Designing a minibinder for a type I restriction modification DNA specificity domain-containing protein from Bacillota

Target sequence: MERIYPYYGAVSIVDYVDDFIFDGEYLLLSEDGIYVVDENGHPLLQHITGKFWANNHAHILKGKSGFNEDSLYLFLANTNMAPIVTGAAQPKINQANLKSFSITIPTSEVIENFNALIQPFFDQRLSNEAEVKKLESLKDLLLSRLVN

Starting minibinder: MSLFSPDGFDLSMAYRALARDPGFSPRTRAAFRQLAERGEYTPEQSHAYLAAVPEDDEITDPDEFLRR

Backbone model:
Amino acid sequence: MERIYPYYGAVSIVDYVDDFIFDGEYLLLSEDGIYVVDENGHPLLQHITGKFWANNHAHILKGKSGFNEDSLYLFLANTNMAPIVTGAAQPKINQANLKSFSITIPTSEVIENFNALIQPFFDQRLSNEAEVKKLESLKDLLLSRLVN
Amino acid sequence: MSLFSPDGFDLSMAYRALARDPGFSPRTRAAFRQLAERGEYTPEQSHAYLAAVPEDDEITDPDEFLRR
Repeated sequence: MERIYPYYGAVSIVDYVDDFIFDGEYLLLSEDGIYVVDENGHPLLQHITGKFWANNHAHILKGKSGFNEDSLYLFLANTNMAPIVTGAAQPKINQANLKSFSITIPTSEVIENFNALIQPFFDQRLSNEAEVKKLESLKDLLLSRLVN
Repeated sequence: MSLFSPDGFDLSMAYRALARDPGFSPRTRAAFRQLAERGEYTPEQSHAYLAAVPEDDEITDPDEFLRR
């Protein structure tokens, strides 16, 4: 079986494999590594749609309480998580600290309006990914034909 | 445990994050950055600019575009 499914680590794809355990929209947040937050304290995030596998160096998140994965991604991308990082030489955001991280949830009306306003950006993002795959397939076809 | 500030959910927050997102071209990421930094566009204006940028590489300034 071809190894076509991405295998995610803390901050990037680290391999391709022949199977998957996740299928859908997910958000990965780095748990450990050389860095777990950027210079502003924002977590290192990966917004994934599709079929994939992941190792244990990232937390795997879904939206809840009115957040979908798109709005959760944008919210966390601008959230300072430095206060819940532990370890100096081996920094980590552990699951207990992540679960205990308190946020004020906006009203459902505010969240729903925000989700609607951002939807076109994520539609475009998904369309970009589909177009890249289509162009790669066309390139492969043209190379296989030599004259067309 | 700290509580989330009620200043959190505006489109400037979205634009700052998307300007760093590799799911968009460099030109589209630059457009998100412009919208975040300048800050005075309606959602309709922002969506129109962001739709236009990939179609025409001469479109590089949201204020100039919106005057058209």

All structures and effects on binding described here were computed, not measured, and reflect how a predictive model judged each interface.

Trial 1. The starting design served as the initial reference, the best design so far against which an edit was judged. The edit put tryptophan in place of Phe32, a residue in the binder's second helix that rested against target Phe121. The calculation disfavored it. Trp32 still met Phe121, and the backbone of binder Leu50 gained a hydrogen bond to target Gln124, but binder Met13, Ala17 and Gly23 lost contacts with target Phe75, Leu74 and Asn128, respectively. The larger ring may have disturbed the fit elsewhere.

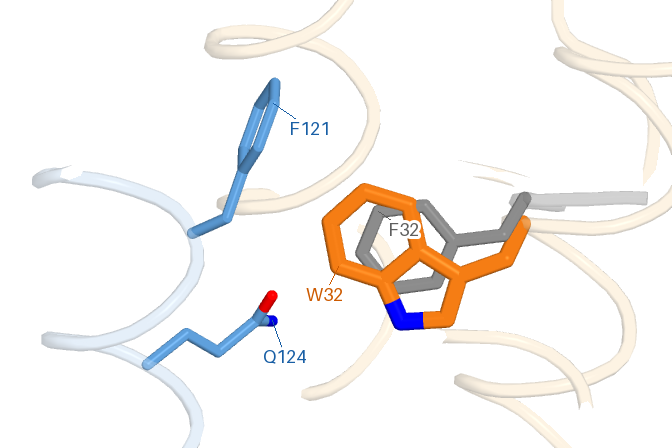
Tryptophan in place of binder Phe32 near target Phe121 and Gln124, with the old side chain gray, the new one orange and target residues blue. Only one of the repeated predictions is pictured each time, with dashes for its possible hydrogen bonds; a bond that most other predictions lack is treated as absent in the text.

Trial 2. Threonine went in place of Ser2, which lay in the binder's N-terminal loop without lasting contact with the target. Predicted binding was essentially unchanged, and the reference stayed. Thr2 likewise made no stable contact. A hydrogen bond appeared between binder Arg20 and target His42, with no evident benefit.

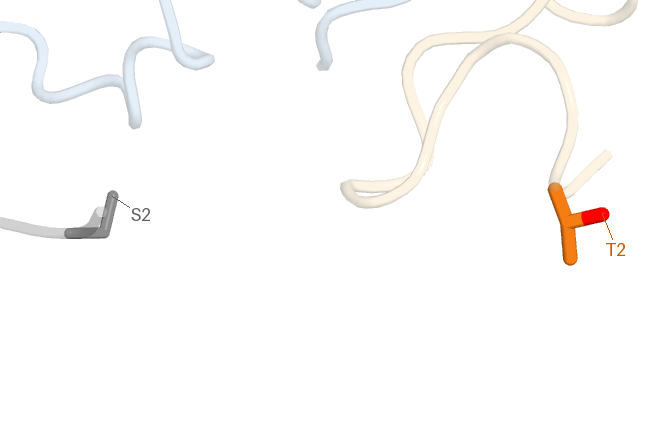
Threonine in place of binder Ser2, with the old binder overlaid on the new pose and no target residue near enough to draw.

Trial 3. The same free-lying Ser2 was replaced with histidine. The modelled interface neither improved nor deteriorated, and serine was kept. His2 found no partner either, suggesting that this position lay too far from the target for these side chains to matter.

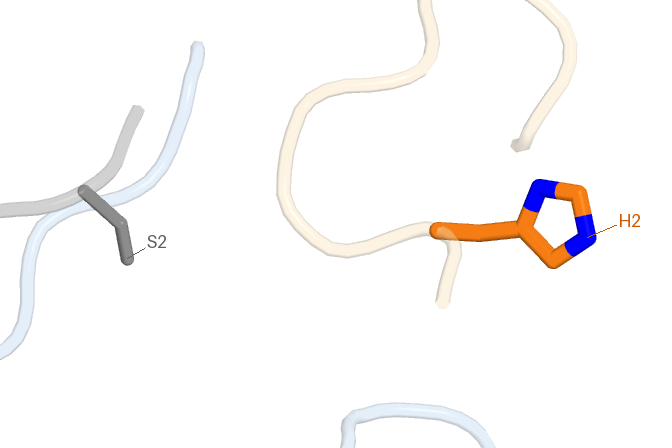
Histidine in place of binder Ser2, with the old binder overlaid on the new pose and no target residue within drawing range.

Trial 4. Methionine was tried in place of binder Phe32, the ring lying against target Phe121. This edit was predicted to diminish binding greatly. Met32 did not hold any contact with the target. Methionine is hydrophobic, but its flexible chain was probably a poor substitute for a flat, rigid ring beside another aromatic residue.

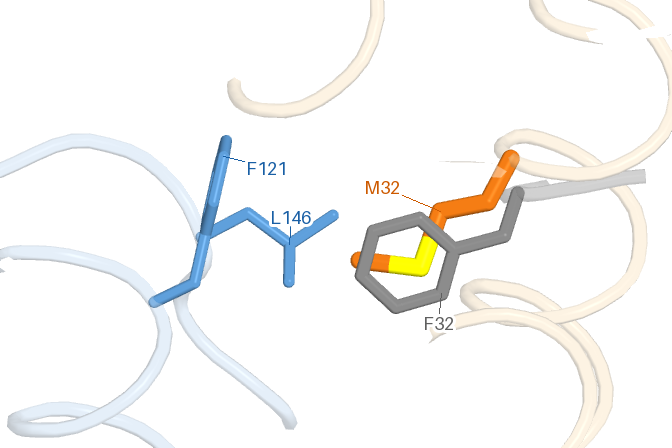
Methionine in place of binder Phe32, shown with target Phe121 and Leu146.

Trial 5. The edit was glycine in place of Leu3, a residue of the binder's N-terminal loop that had no regular partner on the target. Expected affinity stayed about level, so the reference stood. Gly3 made no lasting contact, and neighbouring Phe4 lost touch with target Phe75. In this pose the leucine side chain apparently contributed little.

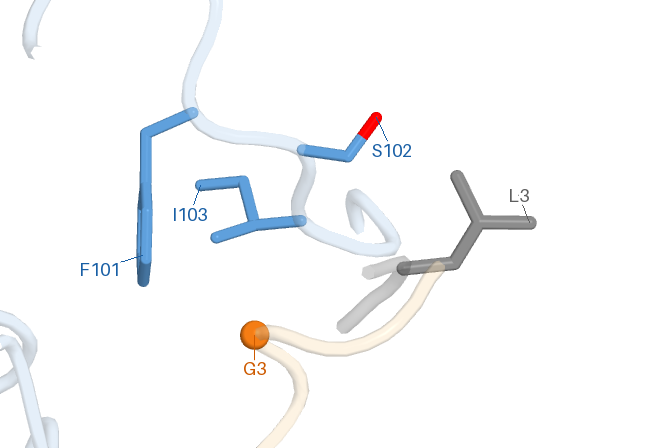
Glycine in place of binder Leu3 near target Phe101, Ser102 and Ile103, with the old binder overlaid on the new pose.

Trial 6. Isoleucine went in place of binder Phe32, again changing a partner of target Phe121. The modelled interface deteriorated sharply. Ile32 still reached Phe121, but the binder shifted: its Phe9 left target Phe67, and its Met13 lost both target Phe75 and a backbone hydrogen bond to target Asn78. Taken together, the variants at position 32 suggested a need for an aromatic ring of phenylalanine's size, with the larger ring tolerated better than either nonaromatic chain.

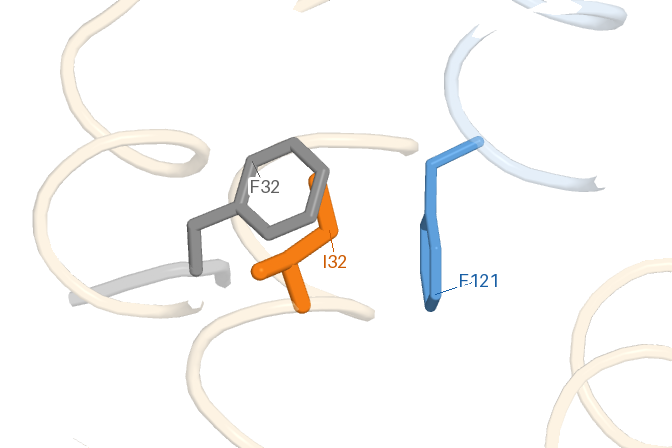
Isoleucine in place of binder Phe32, shown with target Phe121.

Trial 7. Leucine was put in place of His47, which extended from the binder's third helix to hydrogen-bond with the backbone of target Leu117 and lie against target Phe121. The calculation strongly disfavored the edit. No reliable bound arrangement emerged, so new contacts could not be assigned. A leucine side chain cannot form hydrogen bonds, and losing this polar anchor amid hydrophobic residues was a plausible cause.

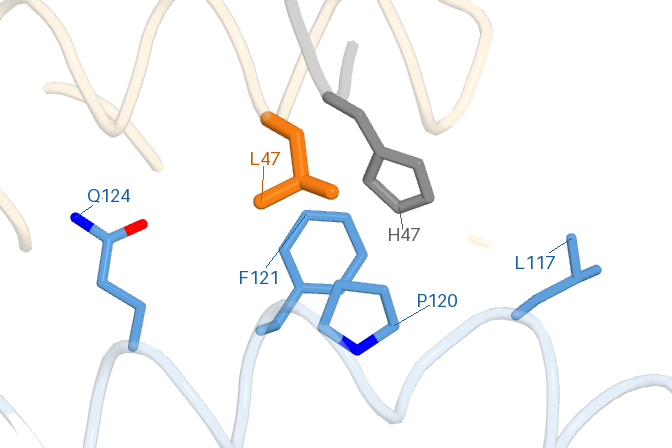
Leucine in place of binder His47, shown with target Leu117, Pro120, Phe121 and Gln124.

Trial 8. Isoleucine was tried in place of binder Leu3, which had no persistent contact with the target. The calculation showed no real preference, and leucine remained. Ile3 stayed clear of the target too. As with glycine, side-chain shape seemed unimportant while this residue sat outside the interface.

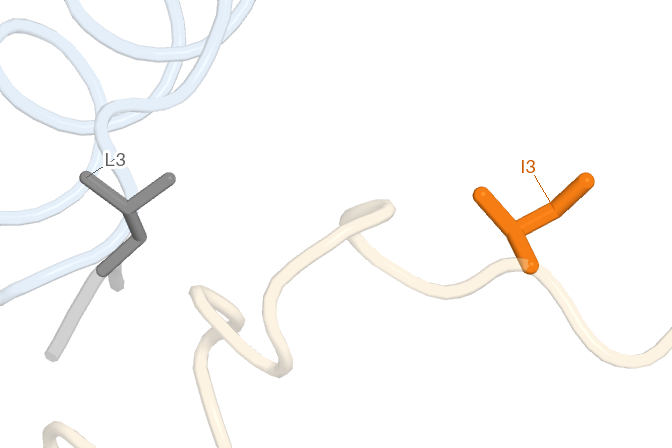
Isoleucine in place of binder Leu3, with the old binder overlaid on the new pose and no target residue close enough to show.

Trial 9. The edit put histidine in place of Arg16, a residue in the binder's first helix that only grazed target Asn78. It was predicted to boost binding, and this design became the reference. His16 itself made no lasting contact, but the pose changed. Binder Leu3 settled against target Leu74, Phe75 and Phe114, while binder Phe9 left target Phe67, Phe75 and Pro106. The gain may have come from this rearrangement of the N-terminal loop over a hydrophobic surface, although the contacts did not reveal why histidine prompted it.

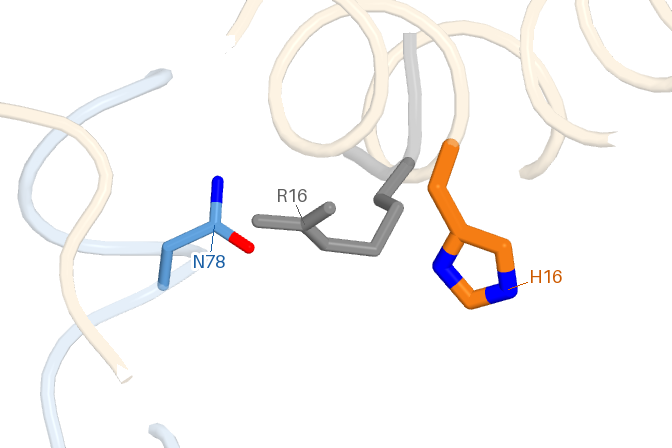
Histidine in place of binder Arg16, shown with target Asn78.

Trial 10. Arginine went in place of Leu50 in the binder's third helix. The leucine leaned on target Phe121, and its backbone formed a hydrogen bond with target Gln124. Affinity was expected to fall steeply. The binder moved, leaving Arg50 just brushing target Asn113, while binder Pro43 and His47 lost their contacts with target Leu117 and Pro120, respectively. A long, charged side chain probably could not settle into the nonpolar surroundings of Phe121.

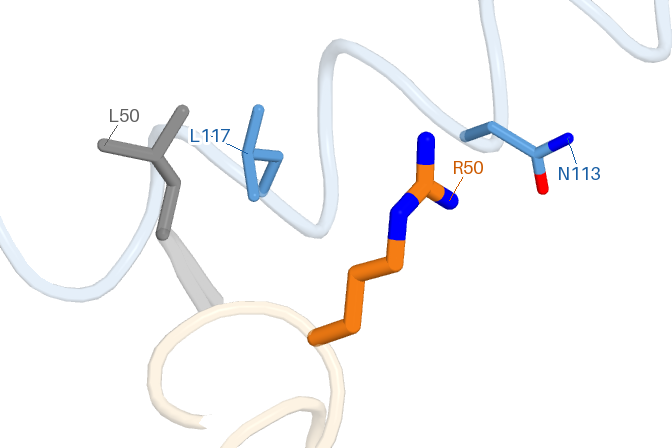
Arginine in place of binder Leu50 near target Asn113 and Leu117, with the old binder overlaid on the new pose.

Trial 11. Tyrosine was put in place of binder Phe4, a loop residue now nestled among target Phe67, Phe75, Pro106, Val110 and Phe114. The result was a large deterioration of the modelled interface. In a shifted pose, Tyr4 only skimmed target Phe75, Thr104 and Pro106. Binder Phe9 returned to target Phe67, Phe75 and Pro106, and binder Leu3 lost target Leu74 and Phe114. The added hydroxyl was likely hard to accommodate in this hydrophobic pocket, since burying a polar group without a partner is costly.

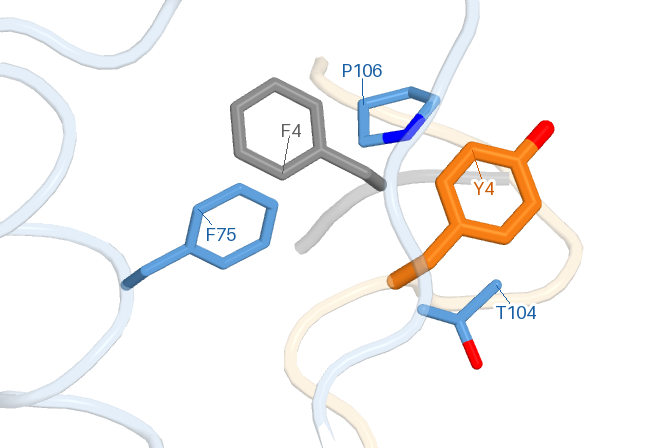
Tyrosine in place of binder Phe4 near target Phe75, Thr104 and Pro106, with the old binder overlaid on the new pose.

Trial 12. The edit was valine in place of Leu11, which touched target Leu117 from the binder's first helix. It was heavily disfavored by the calculation. Val11 kept that contact, but the pose shifted and binder Leu3 came away from target Leu74, while binder Arg20 gained a hydrogen bond to the backbone of target Ala77. Valine is shorter than leucine and less suited to helices, so it may have altered how this helix was seated.

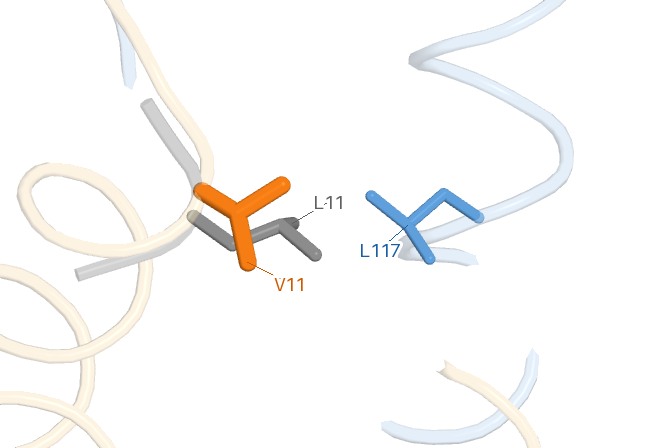
Valine in place of binder Leu11, shown with target Leu117.

Trial 13. Isoleucine went in place of Pro43, a residue in the binder's third helix that sat against target Leu117. The edit was expected to enhance affinity, and it was carried forward with His16 in the new reference. Ile43 touched both Leu117 and Phe121 of the target, while binder Leu11 gave up its contact with Leu117. The branched hydrocarbon side chain probably covered this nonpolar patch more fully than the compact proline ring had.

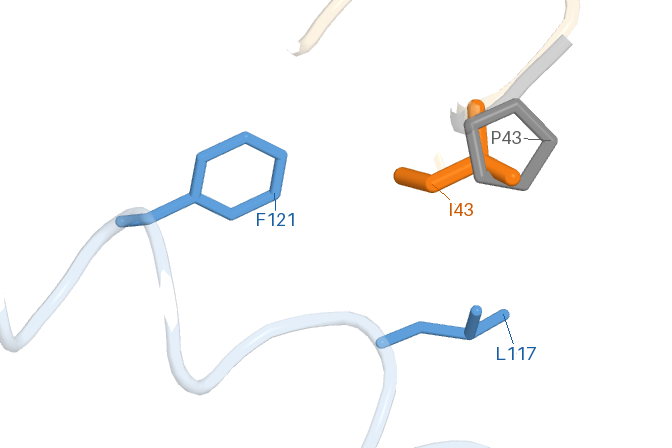
Isoleucine in place of binder Pro43, shown with target Leu117 and Phe121.

Trial 14. Tryptophan was tried in place of Phe9, a binder loop residue that now lay along target Asn113, Phe114 and Leu117. Predicted binding diminished substantially. Trp9 kept Phe114 but traded the other partners for target Phe75. Binder Leu3 lost target Leu74, and the backbone hydrogen bond from binder Gly23 to target Asn128 disappeared. The bulkier ring may have intruded on the surface already used by binder Leu3 and Phe4.

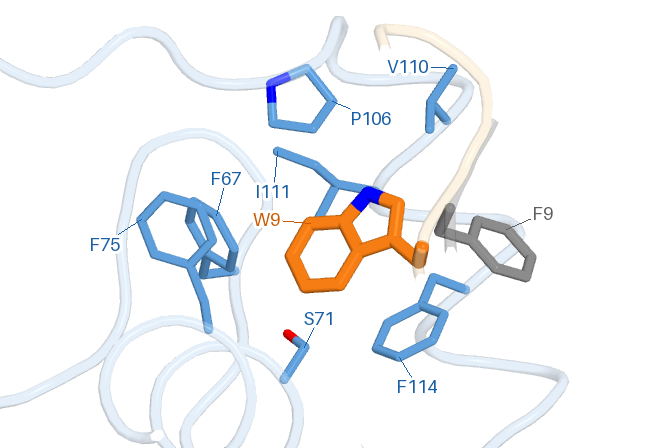
Tryptophan in place of binder Phe9, shown with target residues including Phe67, Phe75, Pro106, Val110 and Phe114.

Trial 15. Methionine was put in place of binder Phe4, the occupant of the pocket formed by target Phe67, Phe75, Pro106, Val110 and Phe114. The calculation disfavored this by a wide margin. Met4 made no lasting contact, the pose changed, and binder Leu3 lost target Leu74 and Phe75. As in the tyrosine variant, binder Phe9 moved back toward the pocket. The two variants implied that position 4 needed a side chain both aromatic and fully nonpolar.

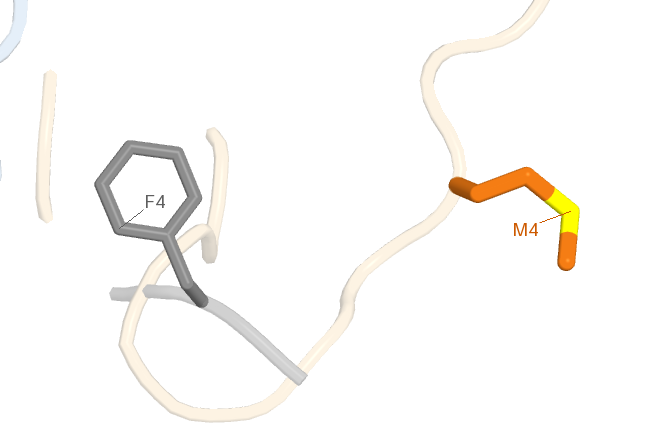
Methionine in place of binder Phe4, with the old binder overlaid on the new pose and no target residue near enough to appear.

Trial 16. The edit put leucine in place of Thr28, which made only glancing contact with target Gln124 from the binder's second helix. It was expected to reduce affinity. Leu28 pressed more fully against Gln124, and the backbone of binder Gly23 exchanged its hydrogen bond to target Asn128 for one to the backbone of target Leu126. Extra hydrophobic bulk beside a polar glutamine probably offered little, and it may have displaced the nearby loop.

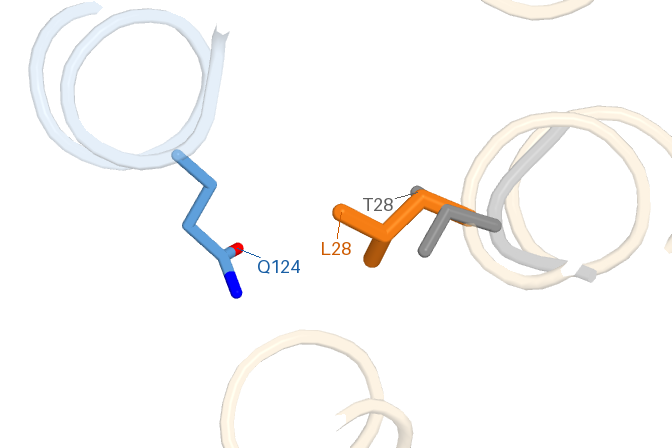
Leucine in place of binder Thr28, shown with target Gln124.

Trial 17. Threonine went in place of binder Leu3, which in the current reference rested on target Leu74, Phe75 and Phe114. The modelled interface deteriorated severely. Thr3 held no contact, the binder shifted, and its Phe4 lost target Phe67, Val110 and Phe114, while its Phe9 regained Phe67. Glycine and isoleucine had been tolerated here, but in the earlier pose. Once position 3 had joined the interface, a small polar residue was probably unable to hold the loop against this hydrophobic patch.

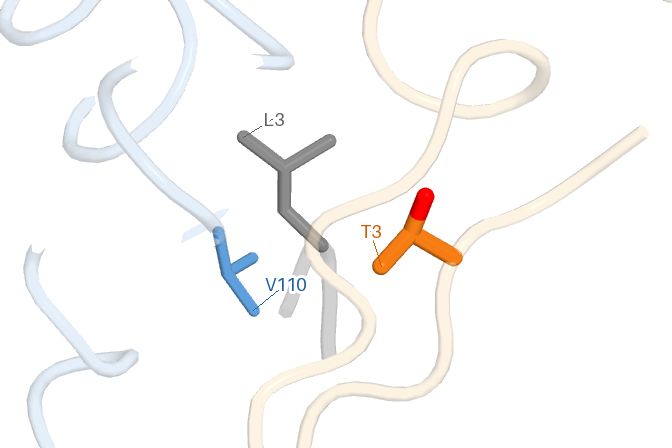
Threonine in place of binder Leu3 near target Val110, with the old binder overlaid on the new pose.

Trial 18. Phenylalanine was tried in place of binder Leu11, which by now had only a faint contact with target Phe114. A major loss of binding was predicted. The model could not place the binder with confidence, leaving no contacts to explain the result. Since the smaller valine had also fared badly, leucine's size and shape may have mattered for the binder's own packing.

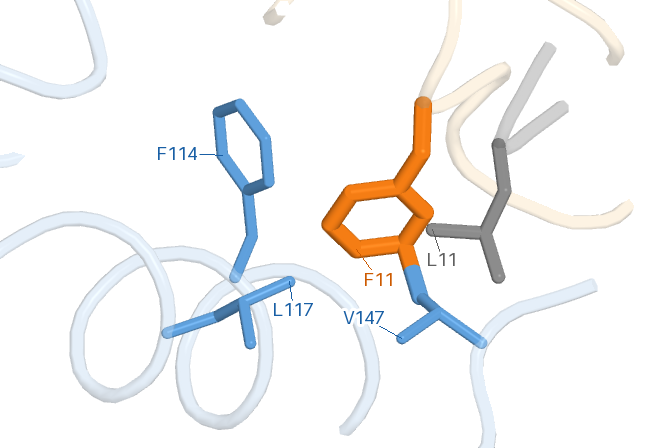
Phenylalanine in place of binder Leu11, shown with target Phe114, Leu117 and Val147.

Trial 19. Arginine was put in place of Phe24, which lay in the loop after the binder's first helix and contacted target Phe121 and Arg125. The edit was expected to reduce affinity greatly. Arg24 formed a hydrogen bond to the backbone of Phe121 and stayed against Arg125, bringing positive charges close together. Binder Gly23 lost its hydrogen bond to target Asn128, though binder Arg20 gained one to the backbone of target Ala77. Charge repulsion and the loss of the aromatic ring likely outweighed the new bonds.

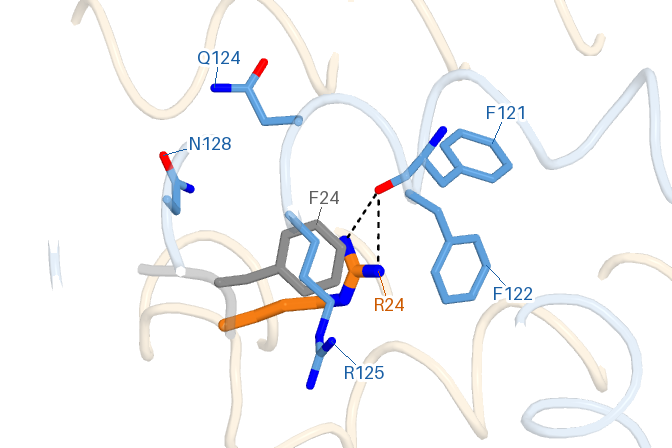
Arginine in place of binder Phe24, shown with target Phe121, Phe122, Gln124, Arg125 and Asn128.

The best design overall was the reference from trial 13, with histidine in place of Arg16 and isoleucine in place of Pro43. The calculation favored it far above the starting design, and its interface was modelled with confidence.

Final minibinder: MSLFSPDGFDLSMAYHALARDPGFSPRTRAAFRQLAERGEYTIEQSHAYLAAVPEDDEITDPDEFLRR

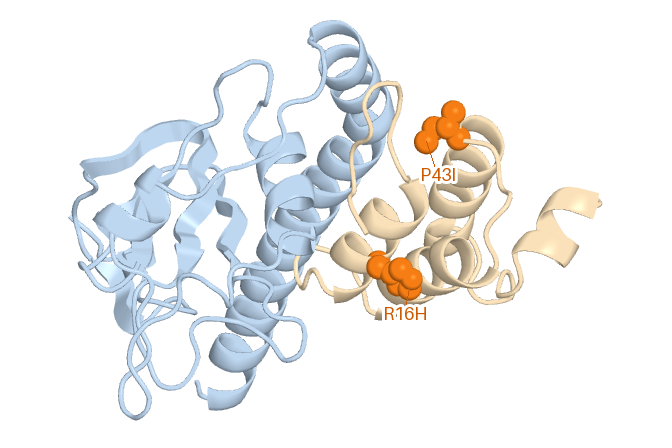
The whole final complex, with the target pale blue, the binder pale orange and the side chains that differ from the start as orange spheres.

For this target, the predictions favored close-fitting nonpolar cover of two neighbouring regions. In the first, binder Phe4 filled the pocket of target Phe67, Phe75, Pro106, Val110 and Phe114, flanked by binder Leu3 over target Leu74 and Phe75 and by binder Phe9 along target Phe114 and Leu117. The second centred on target Phe121, surrounded by binder Tyr15, Leu18, Phe24, Phe32, Ile43, His47 and Leu50. Phenylalanine was preferred at binder positions 4, 9, 24 and 32, leucine at 3, 11 and 50, and isoleucine over proline at 43. Histidine was favored over arginine at 16, apparently through its effect on the pose.

Polar contacts complemented this core. Binder His47 hydrogen-bonded to the backbone of target Leu117, and the backbones of binder Met13, Gly23 and Leu50 bonded to target Asn78, Asn128 and Gln124, respectively. Binder Asp21 engaged target Tyr73 and Arg125, and binder Arg20 formed a salt bridge with target Asp38, although neither charged binder residue was tested by an edit.

The predictions argued against polar or charged replacements at binder positions 3, 4 and 50, positive charge beside target Arg125, and leucine at 28 or 47. They also disfavored enlarging Phe9 or Phe32, swapping Phe4 or Phe32 for a nonaromatic chain, and resizing Leu11. Tolerance depended on the pose, so a position that seemed free to vary deserved another look whenever the binder had moved.